# Fitting a nanobody to SdhE

Let's begin with a tryptophan. It sits on a helix of our target, the FAD assembly factor SdhE, in a site it shares with several arginines and a patch of phenylalanine and alanine.

Here is the target: MTDDTEIQRKKLRIRAWRRGFKEADLILGRFADARLDGLSPAEVDDFERLLDENDADIYAWIIGKEPTPDQFDGPVMDALKGFRVDADAAFGDGPKE

And here is our starting nanobody: QVQLVESGGGMVQPGGSLRLSCAASGFTLGNHSMHWVRRAPGKGPEWVSTITPGDGLTYYADSVKGRFTISRDNAKNTLYLQMNSLKPEDTALYYCAKLRPLKSLSERIEVYWGQGTQVTVSS

Predicted structure:
Amino acid sequence: MTDDTEIQRKKLRIRAWRRGFKEADLILGRFADARLDGLSPAEVDDFERLLDENDADIYAWIIGKEPTPDQFDGPVMDALKGFRVDADAAFGDGPKE
Amino acid sequence: QVQLVESGGGMVQPGGSLRLSCAASGFTLGNHSMHWVRRAPGKGPEWVSTITPGDGLTYYADSVKGRFTISRDNAKNTLYLQMNSLKPEDTALYYCAKLRPLKSLSERIEVYWGQGTQVTVSS
């Protein structure tokens, strides 16, 4: 549906970048740009709830410095942890022929 | 089809300025995050700057902050990097880049790159 979920995705794409913490902005914002269209409606809701949390806490969970709370342990957090590693590799490889 | 074409590189003395351009086609530039990345001789790629879609928040690597300004002109579908107070360590091949939106979490992350434009800062 073009409806509430698509509107929600557009809003979350903006919110993911507007964190005020550069490291979190780059991870969450890039994730939203690359992956948000691939999330189910339930996963989009989970991402929205995650973005309500403190940026430093979210970042610490993603990089494994602190354990992920049970309520955020799931496919979206797993994808964020994987995304950080994969995005670093993709930019680090540079242009391909 | 997505294409990114950089231009505006050249040779300058330390303290000089250059403005790089990245002409985009196949997508609306202002609807996507856009990045500048550079590759210095003998080094791997280094992220330089990002501008976000919509309101255009900007981010910079610490090494260029205060000297470089990323911007865009949506009417021309073109990304810019204004580089001031250039140093020899800024010598690199500069690329603009865009992440490809993915429809599935199983897809590998891909980056659309331009061909790069060479910036050489030497006395």
């Amino acid at each position: 549906m073009t409806d509430d979920t698509e509107i929600q995705r557009k809003k979350l794409r903006i919110r993911a970048w507007r964190r005020g913490f550069k490291e979190a902005d780059l991870i969450l914002g890039r994730f939203a740009d690359a992956r948000l269209d691939g999330l189910s409606p339930a996963e989009v809701d989970d991402f929205e709830r995650l973005l309500d949390e403190n940026d430093a806490d979210i970042y610490a969970w993603i990089i494994g410095k602190e354990p992920t709370p049970d309520q955020f342990d799931g496919p979206v957090m797993d994808a964020l942890k994987g995304f950080r590693v994969d995005a670093d590799a993709a930019f680090g490889d540079g242009p391909k022929e | 089809q997505v294409q990114l074409v950089e231009s505006g590189g050249g040779m300058v003395q330390p303290g000089g300025s250059l403005r790089l351009s990245c002409a985009a086609s196949g997508f609306t530039l202002g609807n996507h995050s856009m990045h500048w990345v550079r590759r210095a001789p003998g080094k791997g790629p280094e992220w330089v700057s990002t501008i976000t879609p919509g309101d255009g928040l900007t981010y910079y690597a610490d090494s260029v902050k205060g000297r470089f300004t990323i911007s865009r002109d949506n009417a021309k579908n073109t990304l810019y990097l204004q580089m001031n107070s250039l140093k020899p360590e800024d010598t690199a091949l500069y690329y603009c880049a865009k992440l490809r939106p993915l429809k599935s979490l199983s897809e590998r992350i891909e980056v659309y790159w331009g061909q790069g434009t060479q910036v050489t800062v030497s006395s």

The structures, and the effect of every substitution, are computed rather than measured. Numbering runs sequentially along each chain, with no antibody scheme.

At the outset, the binder's CDR2 loop surrounds that tryptophan, Trp17. Its CDR3 loop runs past target Ala34 and Arg35, and its framework covers target Phe91. We compare each design with the best so far, which we call the parent.

## 1. L57D/Y59V/I109S

Binder Leu57 rests against target Arg18, and binder Tyr59 hydrogen-bonds to target Asp25 and the Trp17 backbone. Binder Ile109 lies on target Phe83, Asp86, Ala87 and Ala90. We assess L57D/Y59V/I109S, and the binder is predicted to underperform the parent. No reliable pose emerges. Lost nonpolar surface and hydrogen bonds may explain it, but we cannot single out one substitution.

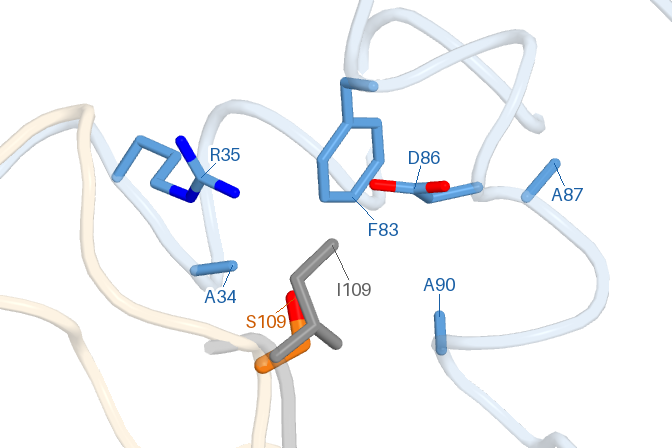
I109S, with the old side chain in gray, the new in orange, and target residues including Phe83, Asp86 and Ala87 in blue. These views use one predicted model apiece and draw its polar contacts as dashes; some don't hold up in repeat predictions, and the text doesn't count them.

## 2. D55Q

Binder Asp55 forms a salt bridge with target Arg18. For D55Q, predicted binding is about steady. The glutamine finds no lasting partner, so the bridge probably adds little, as is common for charges exposed to water. We keep the parent.

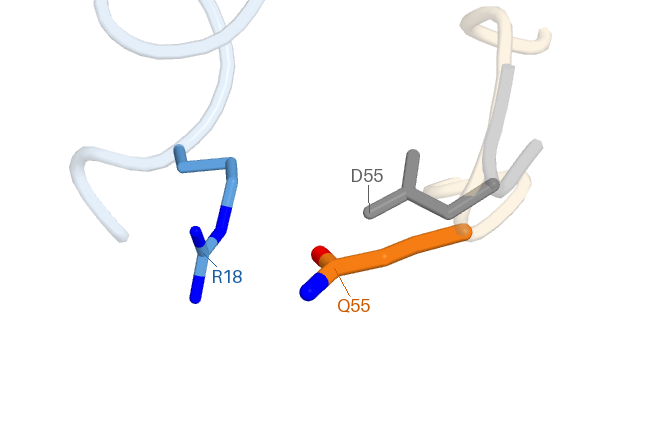
D55Q beside target Arg18.

## 3. R100I/L102G

Now to CDR3, where Arg100 grazes target Ala34, while binder Leu102 bonds to the Ala34 backbone and leans on target Arg35. In models of the complex, the R100I/L102G variant binds more favorably than the parent, and replaces it. Ile100 remains peripheral, Gly102 keeps the backbone bond, and binder Trp47 gains contact with target Phe91. Glycine may help the loop settle, though either substitution could be responsible.

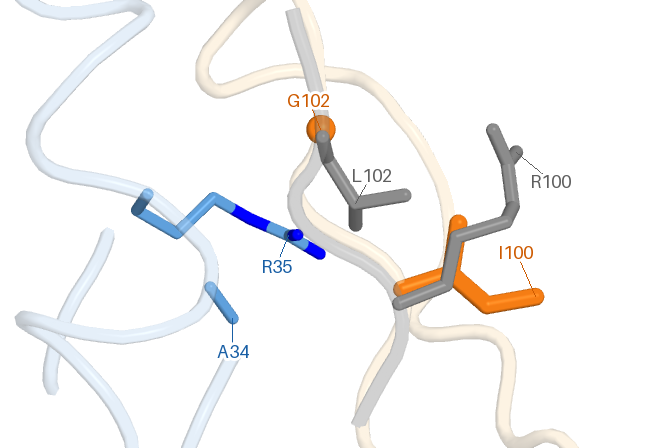
L102G and R100I beside target Ala34 and Arg35.

## 4. L99F/G102Y/K103E

Binder Leu99 sits among target Arg30, Ala34 and Phe91. Further along the loop, Gly102 holds its backbone bond and Lys103 brushes target Gly38. We assess L99F/G102Y/K103E, and the binder is predicted to fall far below the parent. It cannot be placed with confidence. Perhaps two new aromatic rings crowd a loop that runs close to the target helix.

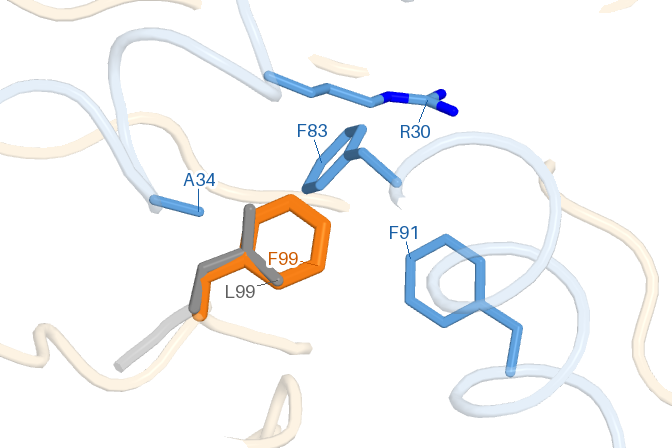
L99F among target Arg30, Ala34, Phe83 and Phe91.

## 5. E107S

Binder Glu107 hydrogen-bonds through its backbone to target Arg35. For E107S, predicted binding is higher, so we carry it forward. Serine makes the same bond, which suggests that the negative charge is unnecessary even beside an arginine. The contacts do not explain the gain itself.

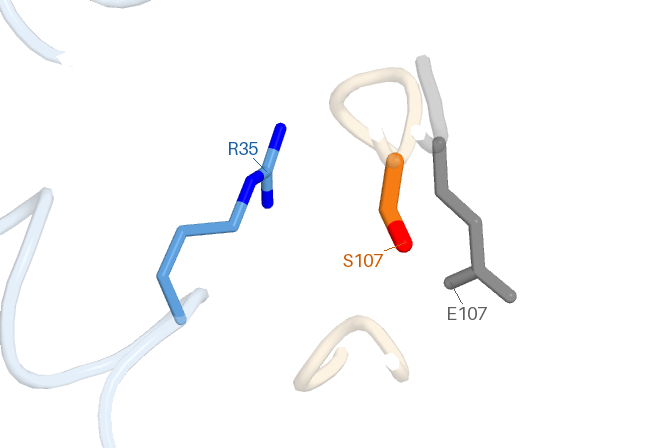
E107S beside target Arg35.

## 6. L99Q/K103L/S104W

In this parent, Leu99 touches target Arg30 and Phe91. Binder Lys103 and Ser104 skim target Gly38, and the serine also skims Arg35. In models, the L99Q/K103L/S104W variant binds far less favorably than the parent. There is no dependable pose to inspect, but a polar amide may suit target Phe91 poorly, and tryptophan may be too bulky for the loop.

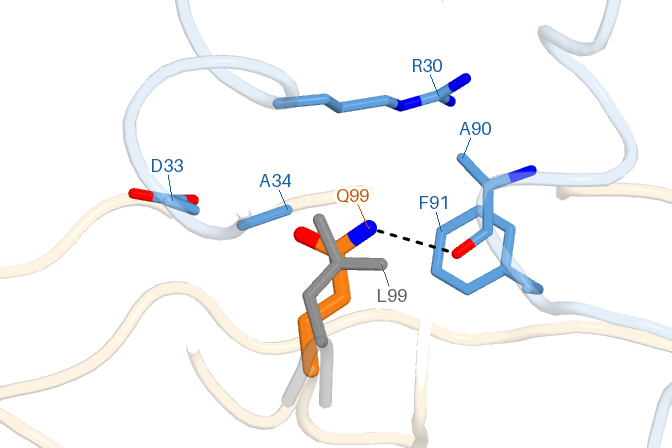
L99Q among target Arg30, Ala34 and Phe91.

## 7. T52V/P53G/S104G

Binder Thr52 lies against target Trp17, its neighbor Pro53 has no stable partner, and binder Ser104 only grazes the target. We assess T52V/P53G/S104G, and the binder is predicted to outperform the parent. All three substitutions stay. Val52 still covers the tryptophan, Gly53 remains free, and Gly104 makes a backbone-to-backbone hydrogen bond with target Gly38. Glycine may permit a closer approach, and valine may suit the ring better, but we cannot divide the credit.

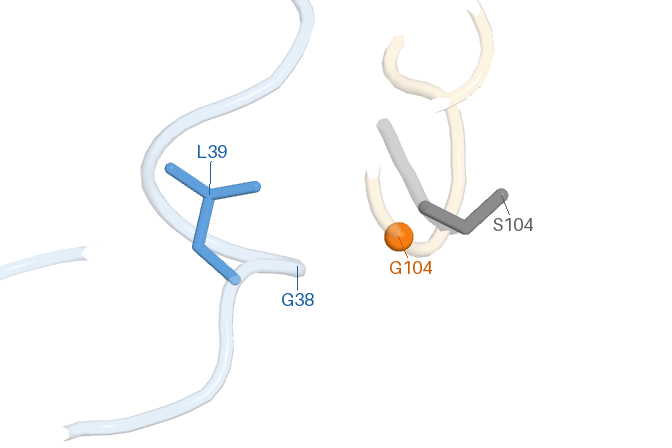
S104G beside target Gly38 and Leu39.

## 8. L99F/R108K

Binder Leu99 contacts target Arg30, Ala34 and Phe91, and the backbone of binder Arg108 bonds to target Arg35. For L99F/R108K, predicted binding is lower. The phenylalanine keeps Arg30 and Phe91 but loses Ala34, and the lysine makes no lasting contact. Every replacement of Leu99 so far accompanies a loss, which hints that leucine fits best, though it has never changed alone.

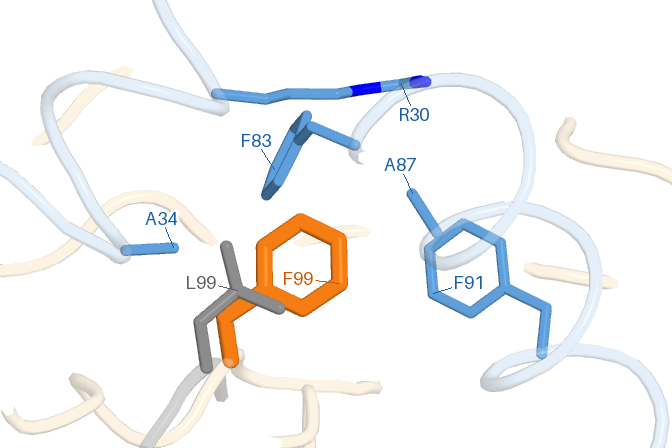
L99F among target Arg30, Ala34, Ala87 and Phe91.

## 9. S106T/S107E/I109P

Binder Ser106 bonds through its backbone to target Arg35, and binder Ser107 touches target Gly82. Binder Ile109 covers target Phe83, Asp86 and Ala87, with a backbone bond to Asp86. In models, the S106T/S107E/I109P variant binds far less favorably than the parent, and its placement is uncertain. Proline is a plausible cause, since it restricts the backbone and has no amide hydrogen to donate.

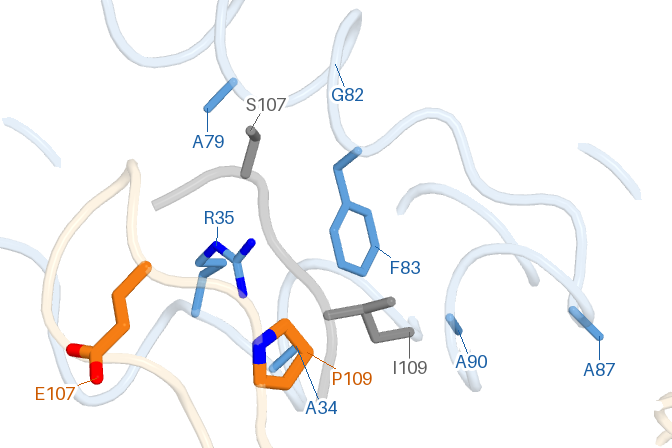
I109P and S107E near target Arg35, Gly82, Phe83 and Ala87.

## 10. Y59L/P101F/S107N

Binder Tyr59 both touches and hydrogen-bonds to target Trp17 and Asp25. In CDR3, Pro101 brushes target Ala34 and Arg35, and Ser107 meets target Gly82. For Y59L/P101F/S107N, predicted binding is much lower. Leu59 keeps the packing but loses the hydrogen bonds. Phe101 presses on target Ala34, Arg35 and Phe83, Asn107 stays on Gly82, and binder Gly104 loses its bond to target Gly38. The added packing apparently cannot repay the lost polar contacts.

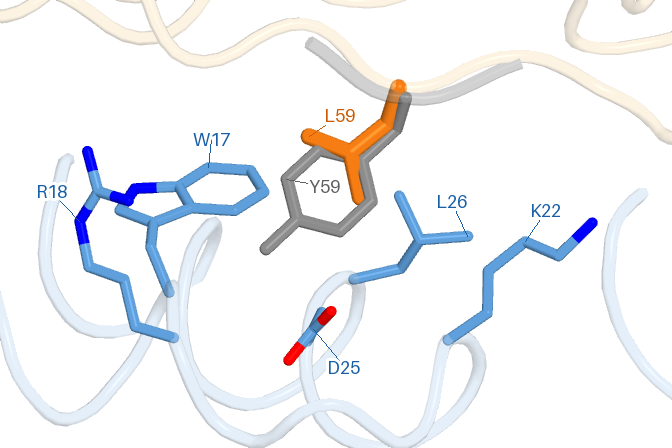
Y59L among target Trp17, Lys22, Asp25 and Leu26.

## 11. G53W/I100R/K103L

Binder Gly53 has no steady partner, while binder Ile100 and Lys103 lie at the fringe, near target Ala34, Arg35 and Gly38. For G53W/I100R/K103L, predicted binding is higher, and we have a new parent. Arg100 and Leu103 remain peripheral, but Trp53 lies on target Arg13 and Ile14 and hydrogen-bonds to target Asp33. An indole offers both a broad face and an NH donor, making it the likeliest contributor of the three.

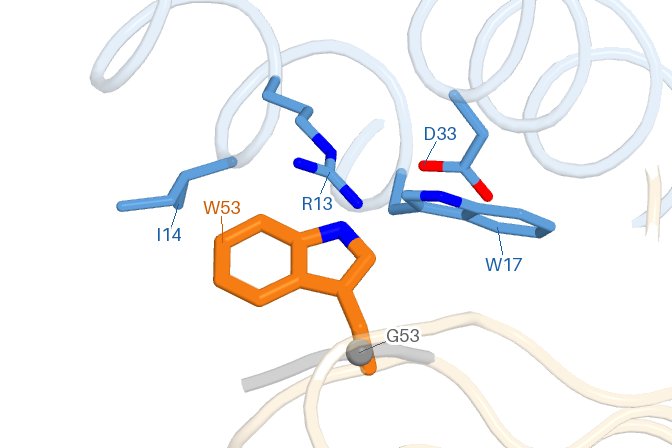
G53W among target Arg13, Ile14, Trp17 and Asp33.

## 12. V52Y/Y59N/S107Q

Binder Val52 and Tyr59 both meet target Trp17, and the tyrosine also reaches target Lys22, Asp25 and Leu26. The backbone of binder Ser107 bonds to target Arg35. In models, the V52Y/Y59N/S107Q variant binds far less favorably than the parent. Without a trustworthy pose, we can only suspect that Tyr52 crowds the tryptophan and that Asn59 is too short to do tyrosine's job.

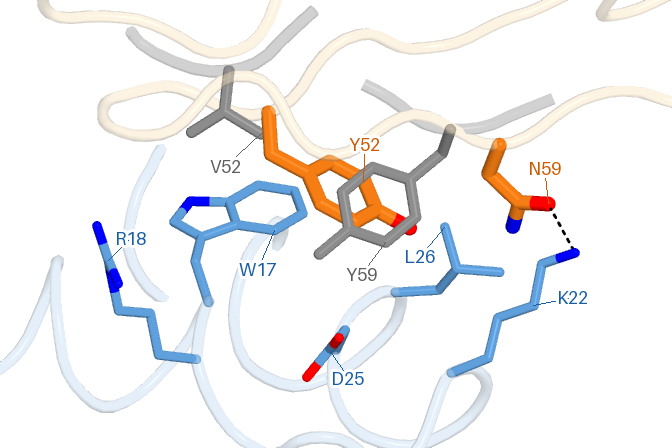
Y59N and V52Y near target Trp17, Arg18 and Asp25.

## 13. I109P

Binder Ile109 lies across target Phe83, Asp86 and Ala87. We assess I109P alone, and the binder is predicted to underperform the parent by a wide margin. Proline retains only Phe83. Backbone bonds also disappear between binder Arg108 and target Arg35, and between binder Trp47 and target Phe91. So the damage seems to spread, and this substitution could account for much of the loss in design 9.

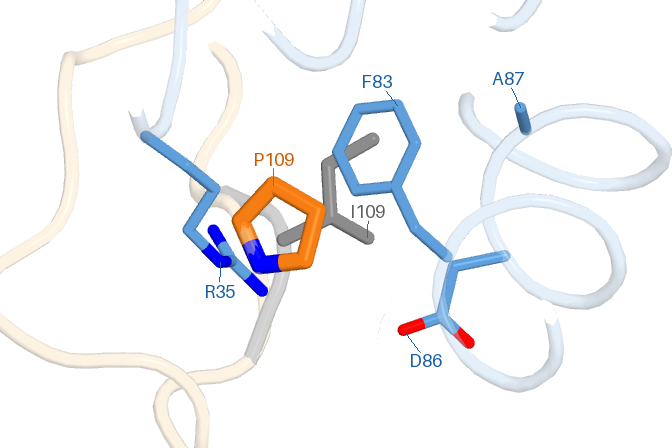
I109P near target Arg35, Phe83, Asp86 and Ala87.

## 14. W53R

Recall that binder Trp53 covers target Arg13 and Ile14 and bonds to target Asp33. For W53R, predicted binding is much lower. The arginine gains a salt bridge with Asp33, but it loses Ile14 and brings its positive charge close to Arg13. Repulsion and poorer packing probably outweigh the bridge, so always check a new charge against all its neighbors.

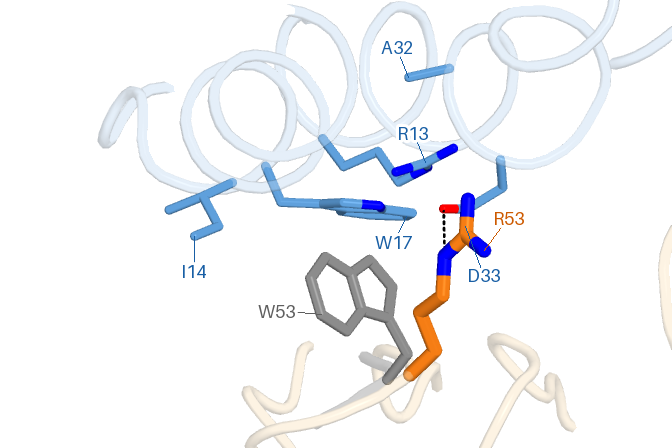
W53R among target Arg13, Ile14 and Asp33.

## 15. T50E/L103P/S107T

Binder Thr50 rests on target Trp17. In CDR3, Leu103 grazes target Gly38, and the Ser107 backbone bonds to target Arg35. In models, the T50E/L103P/S107T variant binds less favorably than the parent. Glu50 leaves the tryptophan for a salt bridge with target Arg30, Pro103 has no steady contact, and Thr107 loses the backbone bond. Binder Trp47 also gives up target Leu26 and its bond to Phe91. Again, a new bridge seems not to cover the losses.

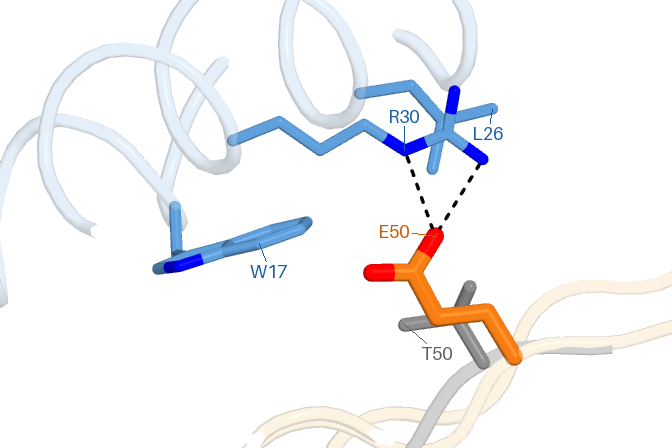
T50E among target Trp17, Leu26 and Arg30.

## 16. V52T/S107E/I109P

Binder Val52 touches target Trp17, binder Ser107 bonds to target Arg35, and binder Ile109 spans target Phe83, Asp86 and Ala87. We assess V52T/S107E/I109P, and the binder is predicted to fall well short of the parent. Thr52 and Glu107 restore starting residues and preserve those contacts. Pro109 loses Ala87, and the bond from binder Trp53 to target Asp33 also goes. Given design 13, proline is probably the main cause of this large drop.

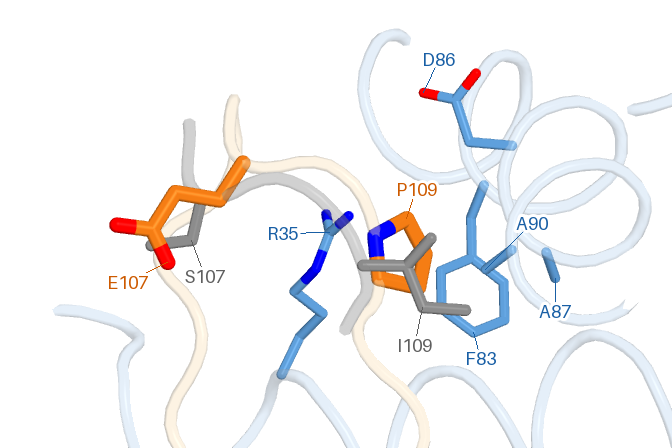
I109P and S107E near target Arg35, Phe83, Asp86 and Ala87.

## What SdhE asks of a binder

Our best binder is design 11: QVQLVESGGGMVQPGGSLRLSCAASGFTLGNHSMHWVRRAPGKGPEWVSTIVWGDGLTYYADSVKGRFTISRDNAKNTLYLQMNSLKPEDTALYYCAKLRPGLGLSSRIEVYWGQGTQVTVSS

It carries T52V/P53W/L102G/K103L/S104G/E107S, with position 100 back at arginine. It is predicted to bind far better than the starting nanobody, although confidence in its interface is moderate.

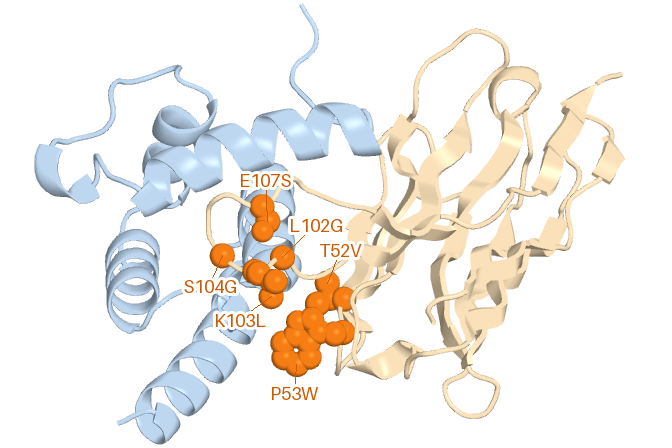
The final complex, with the target in pale blue, the binder in pale orange, and side chains that differ from the start as orange spheres.

So what do the predictions favor? Around target Trp17, they favor compact binder residues at 50 and 52, and a tyrosine at 59 that can both pack and hydrogen-bond. At binder position 53, they favor tryptophan, which covers target Arg13 and Ile14 while reaching Asp33.

In CDR3, they favor aliphatic side chains, with Leu99 against target Phe91 and Ile109 against target Phe83 and Ala87. Between these, small binder residues at 102, 104 and 107 go with backbone hydrogen bonds to target Ala34 and Arg35. Binder Trp47 and Leu105 also make broad contacts, though neither is varied here.

The clearest things to avoid in the binder are proline at 109 and arginine at 53, each tested alone. Combined substitutions also caution against replacing Tyr59 or Leu99, and against trading close packing and backbone bonds for a salt bridge.